Side-chain swaps in a nanobody against a Planctomycetaceae enzyme of heme biosynthesis

The site on this target, an enzyme of heme biosynthesis from Planctomycetaceae or possibly one domain of it, posed a problem of mixed chemistry. Its helices presented aromatic and aliphatic side chains among acidic and basic ones, so a binder had to cover nonpolar surface while leaving nearby charges with either water or a partner. All structures and outcomes described here were computer predictions, and none was measured in a laboratory.

Target sequence: MSRLEKLKQMLQETPQDSFLRYALALELVKAGETTSGLEALDSLIADDPDYVAAYFQKAQVLAEDEQTVLAREACQAGIVAAKRVGDAHAAGEMTAFLETLED

Starting nanobody, 123 residues: DVQLVESGGGLVQPGGSLRLSCAASGFISSLQVMGWFRQAPGKEREFIGAILLEVDMTFYAVSEWGRFTISRDNSKNTLYLQMNSLRPEDTAVYYCAAAKRPDSLPRIINAYWGQGTLVTVSS

Co-folded model of the target and the binder:
Amino acid sequence: MSRLEKLKQMLQETPQDSFLRYALALELVKAGETTSGLEALDSLIADDPDYVAAYFQKAQVLAEDEQTVLAREACQAGIVAAKRVGDAHAAGEMTAFLETLED
Amino acid sequence: DVQLVESGGGLVQPGGSLRLSCAASGFISSLQVMGWFRQAPGKEREFIGAILLEVDMTFYAVSEWGRFTISRDNSKNTLYLQMNSLRPEDTAVYYCAAAKRPDSLPRIINAYWGQGTLVTVSS
Repeated sequence: MSRLEKLKQMLQETPQDSFLRYALALELVKAGETTSGLEALDSLIADDPDYVAAYFQKAQVLAEDEQTVLAREACQAGIVAAKRVGDAHAAGEMTAFLETLED
Repeated sequence: DVQLVESGGGLVQPGGSLRLSCAASGFISSLQVMGWFRQAPGKEREFIGAILLEVDMTFYAVSEWGRFTISRDNSKNTLYLQMNSLRPEDTAVYYCAAAKRPDSLPRIINAYWGQGTLVTVSS
């Protein structure tokens, strides 16, 4: 059974587990299903807007896919989320990443 | 019941490396996630990263991107934290944690904890 299939099976047991939803999204991107992976990250963020790592991963996936404007937007939203939960280190890392991106 | 015992802490110079170990024992078959946290003096406990045991997938807090690596041995009873390029601000007590539900670990809810191991980064 592939890692992707195992993650889907685990999610059948606990469909709202944010950590598992995040893991599935990353595995979808790794498998080449980038659109499905980004949709899964968007869905996770909608249901758990304080899940800071999801914003950062979305920004990185978009940047690698050369969608720089969308990557900056995701990163900026992630900085806001990190500040909302009091995670100054995460806000700093995402700010540094944002500075590496060009319009 | 689950017991976690950390080891490998100590004094290290800035720029150095250190590997922490966490031995797990007891009723560990129901655990789905293990991970590492740290707590600097006067600060809240901070999530470093975790591993999903069923699929061997590792995840890291945004703040720890690139310097730390989580792994485990083939027995799956020992978790490791490899720390590179250490800085004085990495000085903290490092805790191993485990949980039945993956979401519980980053949220610090219904987790099992070790006693911690001190890492001091100083010249």

Residues were numbered sequentially along each chain, not by an antibody scheme. Each mutant was made from, and compared with, the working design, meaning the best one found up to that point.

Computed ranking placed the Pro106Leu and Arg107Gln mutant level with the starting design, which was retained. In the binder's CDR3 loop, leucine rested against target Phe19, which proline had only grazed, while glutamine gave up arginine's faint contacts with target Ser18 and Asp48. The two effects may have been small or may have cancelled.

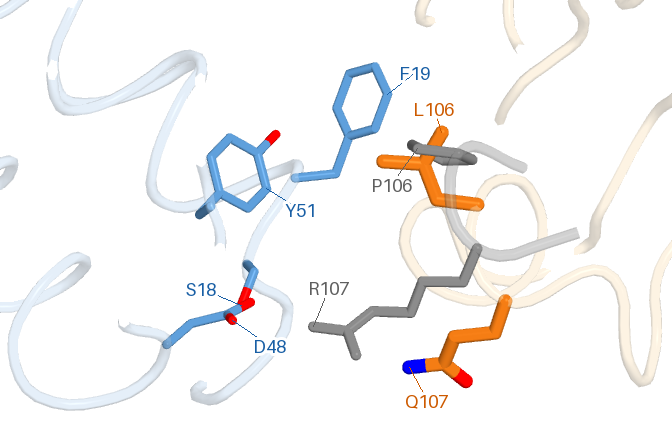
Pro106Leu and Arg107Gln near target Ser18, Phe19 and Asp48, with old side chains gray, new ones orange and target residues blue. Here and below, any dashes link polar atoms that lie close in one sampled model; the description keeps to bonds found in a majority of the models.

Met57Tyr with Arg107Ile was predicted to make the binder far inferior to the working design. Met57, in CDR2, had lain against target Arg3, Leu7 and Ala23, and the mutant could not be placed reliably. A rigid ring may have fitted poorly where flexible methionine had been, although the second swap could have contributed.

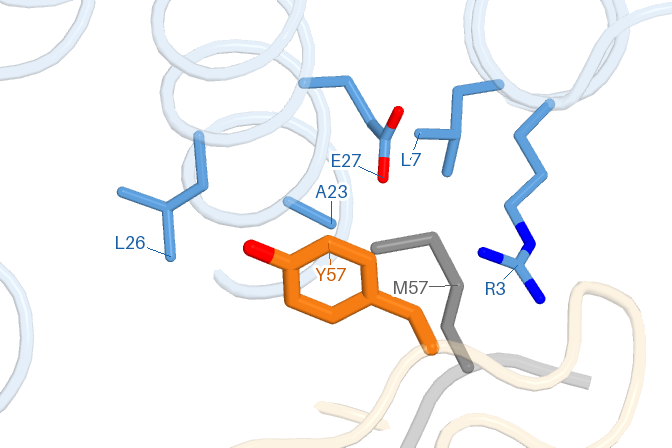
Met57Tyr beside target Arg3, Leu7 and Ala23.

With Gln32Tyr, Glu54Asp and Arg101Ala in place, modelled binding was much weaker. Tyr32 in CDR1 reached target Met10 and Leu20, and Asp54 added a backbone hydrogen bond to target Lys6. However, Ala101 lost a faint contact with target Asp17, and binder Val62 and Pro102 lost their packing on target Ala53 and Phe19, respectively. The local gains apparently came at the expense of fit elsewhere.

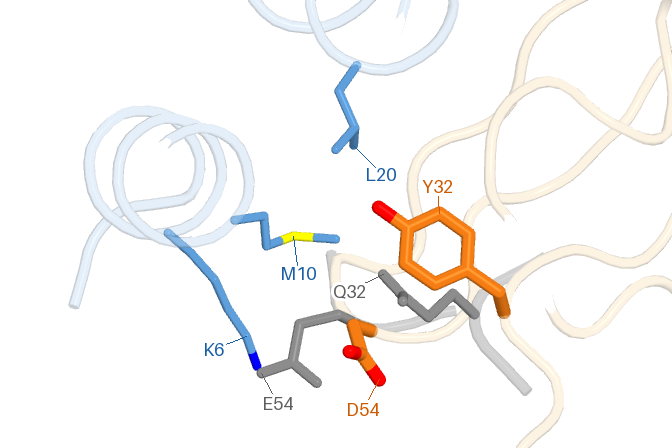
Glu54Asp and Gln32Tyr near target Lys6, Met10 and Leu20.

Val55Ala with Thr58Pro was computed to reduce affinity sharply, and no dependable binding arrangement emerged. Val55 had nestled against target Arg3, Lys6 and Leu7, with a backbone hydrogen bond to Arg3, whereas Thr58 had made no lasting contact. Alanine probably covered too little surface, and proline may have distorted the CDR2 backbone.

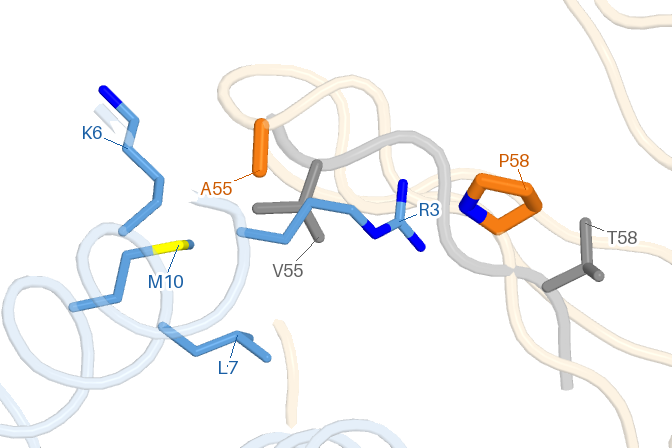
Val55Ala and Thr58Pro with target Arg3, Lys6 and Leu7.

The Asp103Arg and Arg107Tyr mutant lost predicted affinity. Arg103 kept the backbone hydrogen bond to target Asp17 while removing a close pairing of negative charges, and Tyr107 hydrogen-bonded to target Asp48. In the framework, Glu46 gained contact with target His89 and Val62 left target Ala53. These mostly favorable-looking changes did not explain the loss.

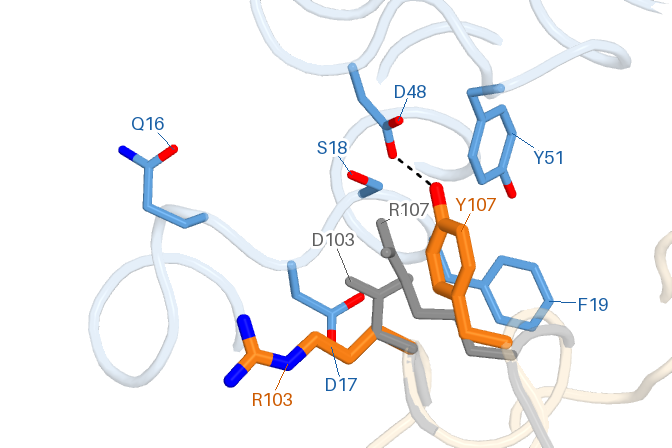
Asp103Arg and Arg107Tyr near target Asp17, Ser18 and Asp48.

The predictions put Gln32Lys with Arg101Ile above the working design, and both swaps were carried forward. Lys32 brushed target Glu13 where glutamine had brushed Met10, and position 101 stayed in marginal contact with target Asp17. Attraction between lysine and glutamate may have helped, but such light contacts could not assign the credit.

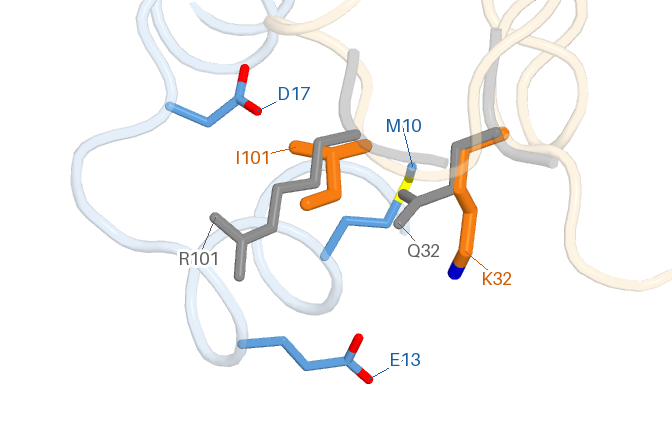
Arg101Ile and Gln32Lys near target Met10, Glu13 and Asp17.

Val55Glu with Phe59Leu gave a far poorer predicted binder, with no trustworthy placement on the target. Phe59 had spanned a nonpolar patch formed by target Phe19, Tyr22, Ala23 and Leu26. Leucine offered less surface there, and glutamate put a charge where valine had met target Leu7; either could have been costly.

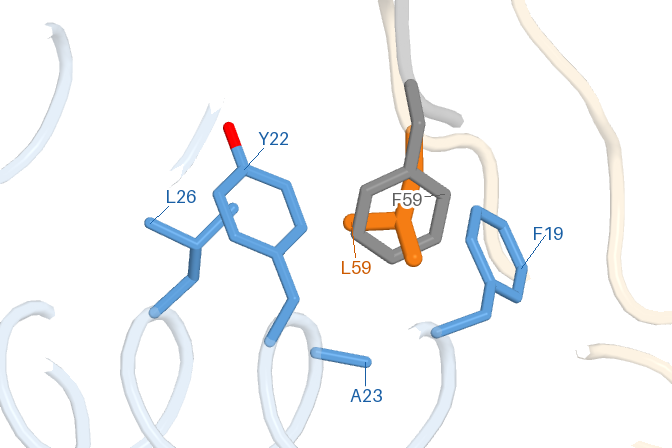
Phe59Leu against target Phe19, Tyr22, Ala23 and Leu26.

With Glu54Ser, Phe59His and Arg107Asn, binding was expected to be much weaker. Ser54 only skimmed target Lys6 and Met10, His59 no longer reached target Ala23 and Leu26, and Asn107 lacked the salt bridge that Arg107 made with target Asp48 in the working design. Binder Val55 also lost its hydrogen bond to target Arg3. Smaller side chains seemed to have thinned the interface in several places.

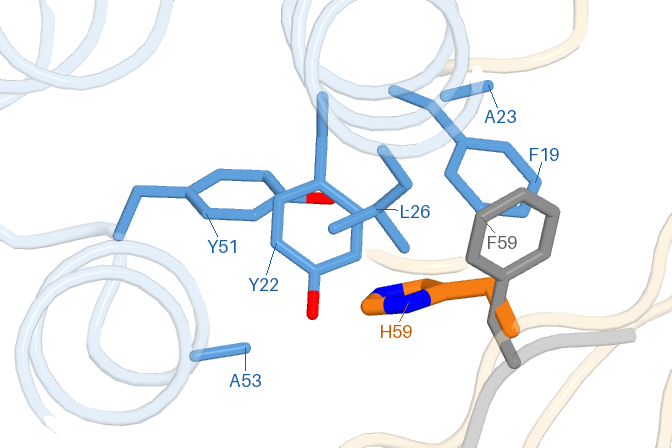
Phe59His among target Phe19, Tyr22, Ala23 and Leu26.

Val55Ala with Met57Ile was a strongly affinity-reducing change in the modelled complex. Ala55 kept only glancing contacts and lost the backbone hydrogen bond to target Arg3. Ile57 still touched that arginine but traded target Leu7 and Ala23 for Glu27. Neither position now covered target Leu7, suggesting that lost nonpolar packing mattered.

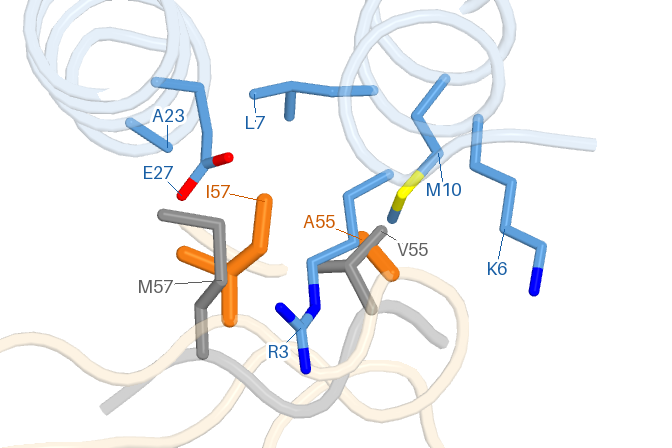
Met57Ile and Val55Ala near target Arg3, Leu7, Ala23 and Glu27.

The Leu52Trp and Asp103Arg mutant suffered a large predicted loss of affinity and had no well-defined position on the target. Leu52 had sat against target Phe19 and Leu20, where tryptophan was plausibly too bulky. Asp103Arg had already appeared in a losing mutant, however, and may have shared responsibility.

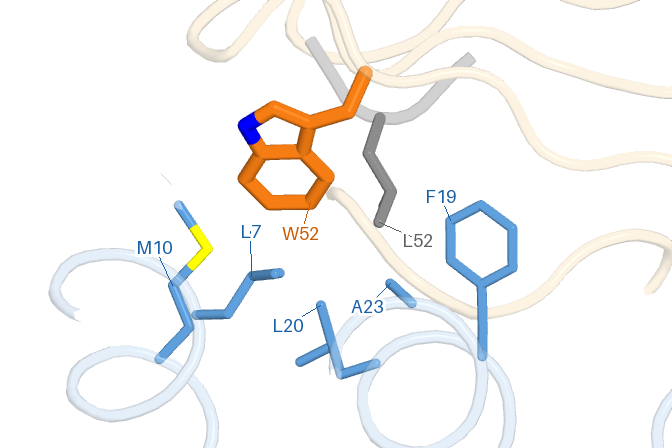
Leu52Trp beside target Met10, Phe19 and Leu20.

Glu54Tyr, Ser104Asp and Pro106Met together ranked above the working design in predicted binding, and all three were kept. Tyr54 lay along target Lys6 and Met10 and hydrogen-bonded to Gln9, a role suited to a ring with a polar tip. Met106 settled on target Phe19, and binder Lys32 gained packing on target Met10, while Asp104 made no persistent contact. Broader coverage of nonpolar surface was a likely benefit, though no swap was isolated.

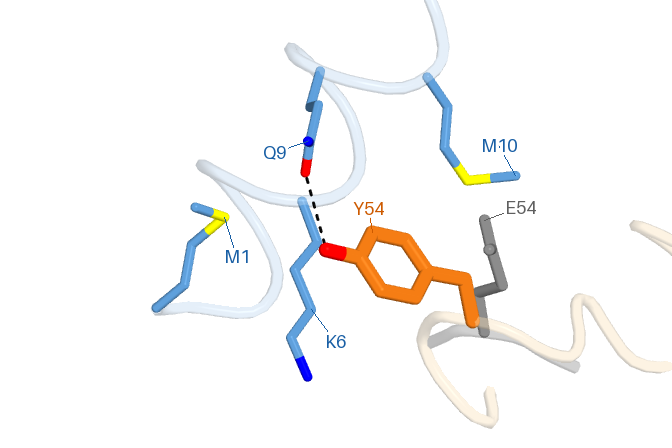
Glu54Tyr beside target Lys6, Gln9 and Met10.

Tyr54Phe with Asp103His was predicted to leave the binder inferior to the working design. Phenylalanine preserved the packing but had no hydroxyl to bond with target Gln9. His103 kept the backbone hydrogen bond to target Asp17 but exchanged packing there for target Tyr51. Either swap may have outweighed the new hydrogen bond and packing between binder Trp65 and target Glu93.

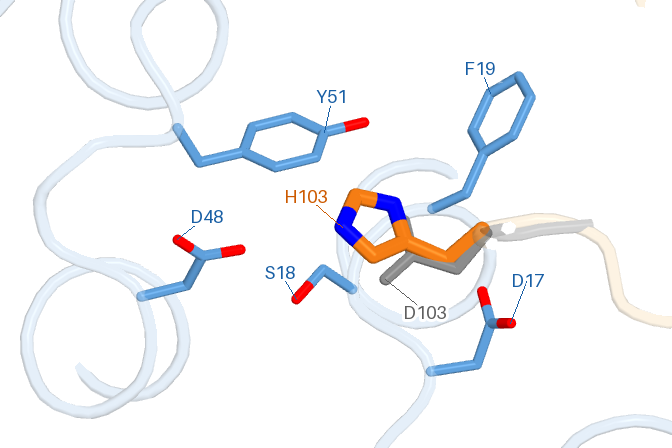
Asp103His near target Asp17, Ser18 and Tyr51.

With Val55Ala, Met57Ile and Met106Leu in place, computed binding was much weaker. The binder shifted, bringing Ala55 onto target Met10, Ile57 onto target Lys6 and Leu7, and Leu106 onto target Tyr22 and Tyr51 as well as Phe19. Hydrogen bonds to target Arg3 and Gln9 disappeared. Since the same CDR2 pair had fared badly before, it was the likelier cause.

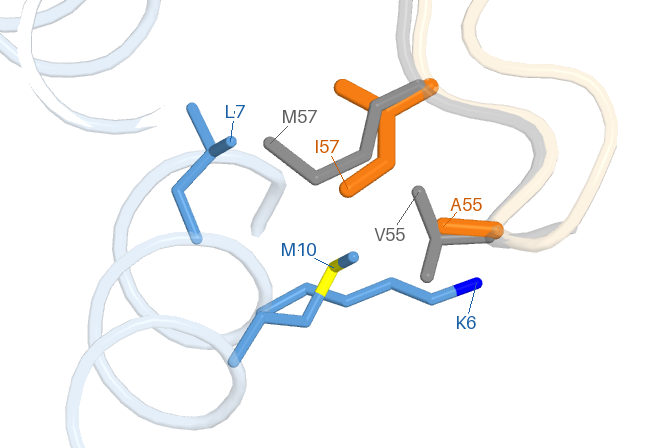
Met57Ile and Val55Ala near target Lys6, Leu7 and Met10, with the old binder laid onto the new pose.

Met57His with Phe59Leu greatly reduced modelled affinity. His57 left target Arg3 and hydrogen-bonded to target Glu27, binder Asp56 formed a salt bridge with that arginine, and Leu59 touched the same residues as phenylalanine had. The contacts alone did not account for so large a loss; possibly the new polar bonds were a poor substitute for snug nonpolar packing.

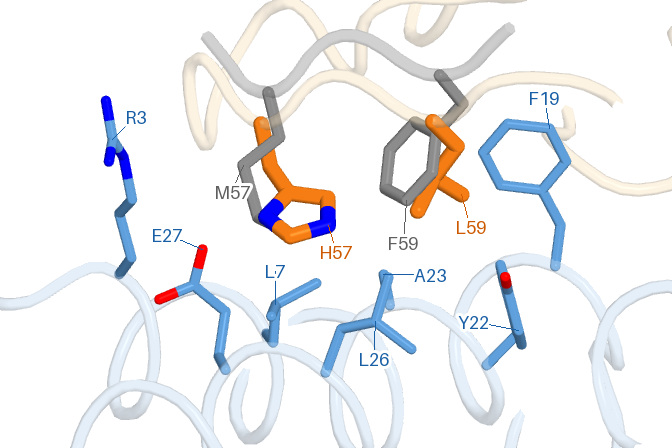
Phe59Leu and Met57His near target Arg3, Phe19, Ala23 and Glu27.

The Leu52His and Pro102Ile mutant was predicted to lose much of its affinity, and its placement was uncertain. Both original residues had pressed on target Phe19 and Leu20, with Pro102 also meeting target Asp17. Histidine brought polarity to this nonpolar spot, and removing proline may have loosened CDR3.

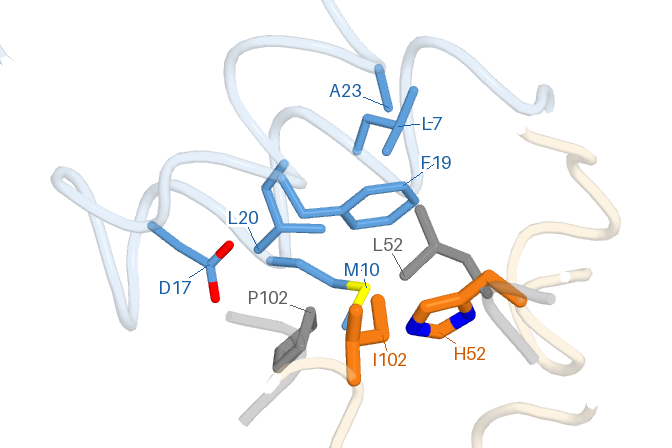
Leu52His and Pro102Ile around target Asp17, Phe19 and Leu20.

The calculations placed Ile28Thr with Ile108Gln above the working design, and both swaps were adopted. Neither position, in CDR1 and CDR3 respectively, held a stable contact with the target before or after, so contacts did not explain the gain. An indirect effect on loop conformation was possible.

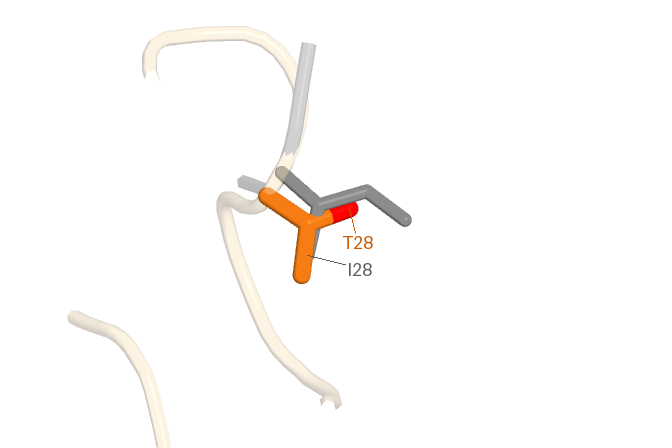
Ile28Thr, with no target residue close enough to be drawn.

Thr28Ile, Tyr54Glu and Asp104Ser, all returns to starting residues, were expected to make a poorer binder. Glu54 stayed on target Met10 but lacked tyrosine's packing on Lys6 and hydrogen bond to Gln9, and binder Val62 left target Ala53. Positions 28 and 104 remained out of steady contact, making position 54 the most direct, though unproven, explanation.

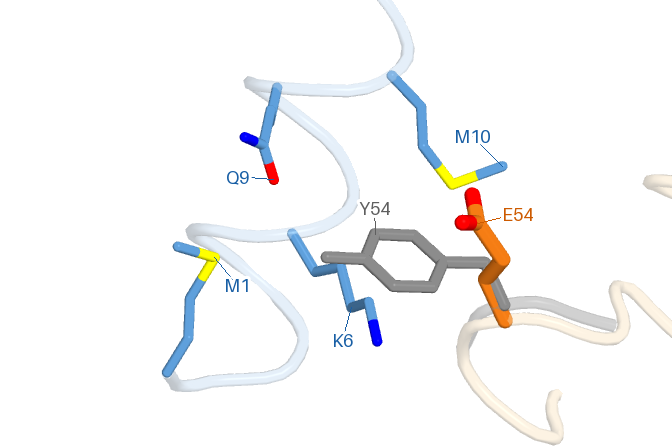
Tyr54Glu beside target Lys6, Gln9 and Met10.

With Asp56Trp, Met57Leu and Asp103Asn, predicted binding was weaker than for the working design. Binder positions 55 and 56 both lost their backbone hydrogen bonds to target Arg3, and Leu57 fell short of target Leu7 and Ala23. Asn103 kept the backbone bond to target Asp17 without the like charge, but any benefit apparently failed to offset the CDR2 losses.

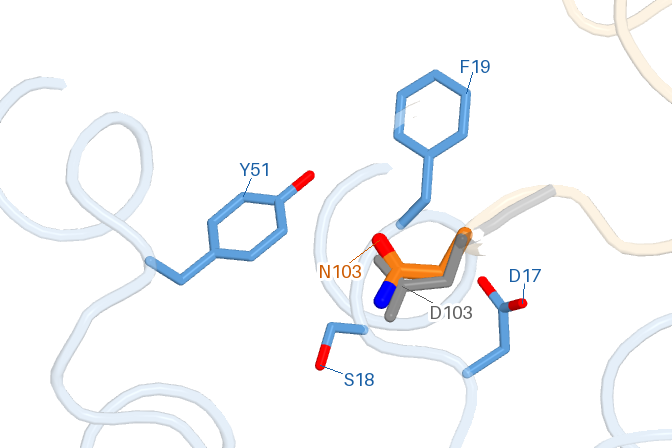
Asp103Asn near target Asp17, Ser18 and Phe19.

Asp56Tyr with Met57Tyr was computed to lower affinity severely. Both backbone hydrogen bonds to target Arg3 were again lost, Tyr57 missed target Leu7, and binder Phe59 drew away from target Leu26. Two adjacent rings may have kept CDR2 from seating against the helices.

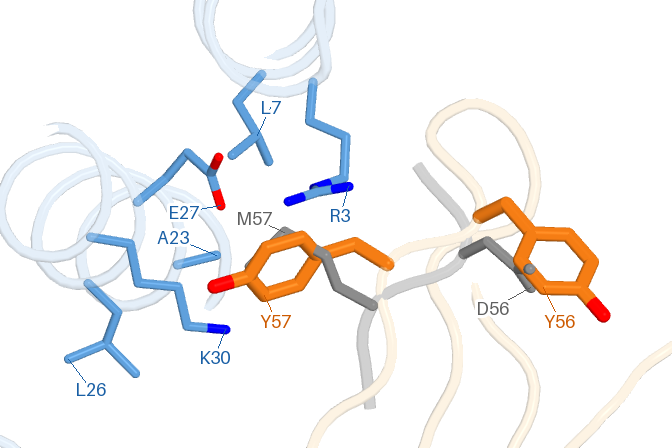
Met57Tyr and Asp56Tyr near target Arg3, Leu7, Ala23 and Leu26.

The best design overall carried Ile28Thr, Gln32Lys, Glu54Tyr, Arg101Ile, Ser104Asp, Pro106Met and Ile108Gln. It was predicted to bind far better than the starting nanobody, and its interface was modelled with confidence.

Final sequence: DVQLVESGGGLVQPGGSLRLSCAASGFTSSLKVMGWFRQAPGKEREFIGAILLYVDMTFYAVSEWGRFTISRDNSKNTLYLQMNSLRPEDTAVYYCAAAKIPDDLMRQINAYWGQGTLVTVSS

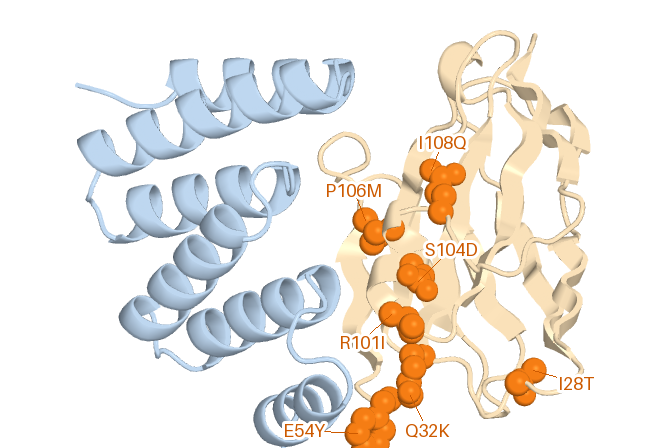
The whole final complex, with the target pale blue, the binder pale orange and side chains that differ from the start as orange spheres.

Taken together, the predictions favored a binder that covered the target's nonpolar helical surface with closely fitting side chains, chiefly from CDR2. That meant Leu52 on target Phe19 and Leu20, Val55 on target Lys6 and Leu7, flexible Met57 reaching target Leu7 and Ala23, and aromatic Phe59 across target Phe19, Tyr22, Ala23 and Leu26. Binder Val33, Ala50, Pro102 and Met106 also surrounded target Phe19, while framework Val62 and Ser63 extended the interface to target Phe56 and His89.

Around this core, the favored design offered matched polar partners: Tyr54 hydrogen-bonded to target Gln9, Lys32 and Arg107 formed salt bridges with target Glu13 and Asp48, and backbone hydrogen bonds joined Val55 and Asp56 to target Arg3 and Asp103 to target Asp17. Because swaps always came in groups, these individual preferences remained inferences. The predictions argued against shrinking or charging Val55, putting bulk or polarity at Leu52, placing aromatic rings at 56, or replacing Met57 or Phe59. They also gave no support for removing Asp103 merely because it sat near a like charge, and new polar contacts did not rescue any mutant that disturbed the nonpolar core of CDR2.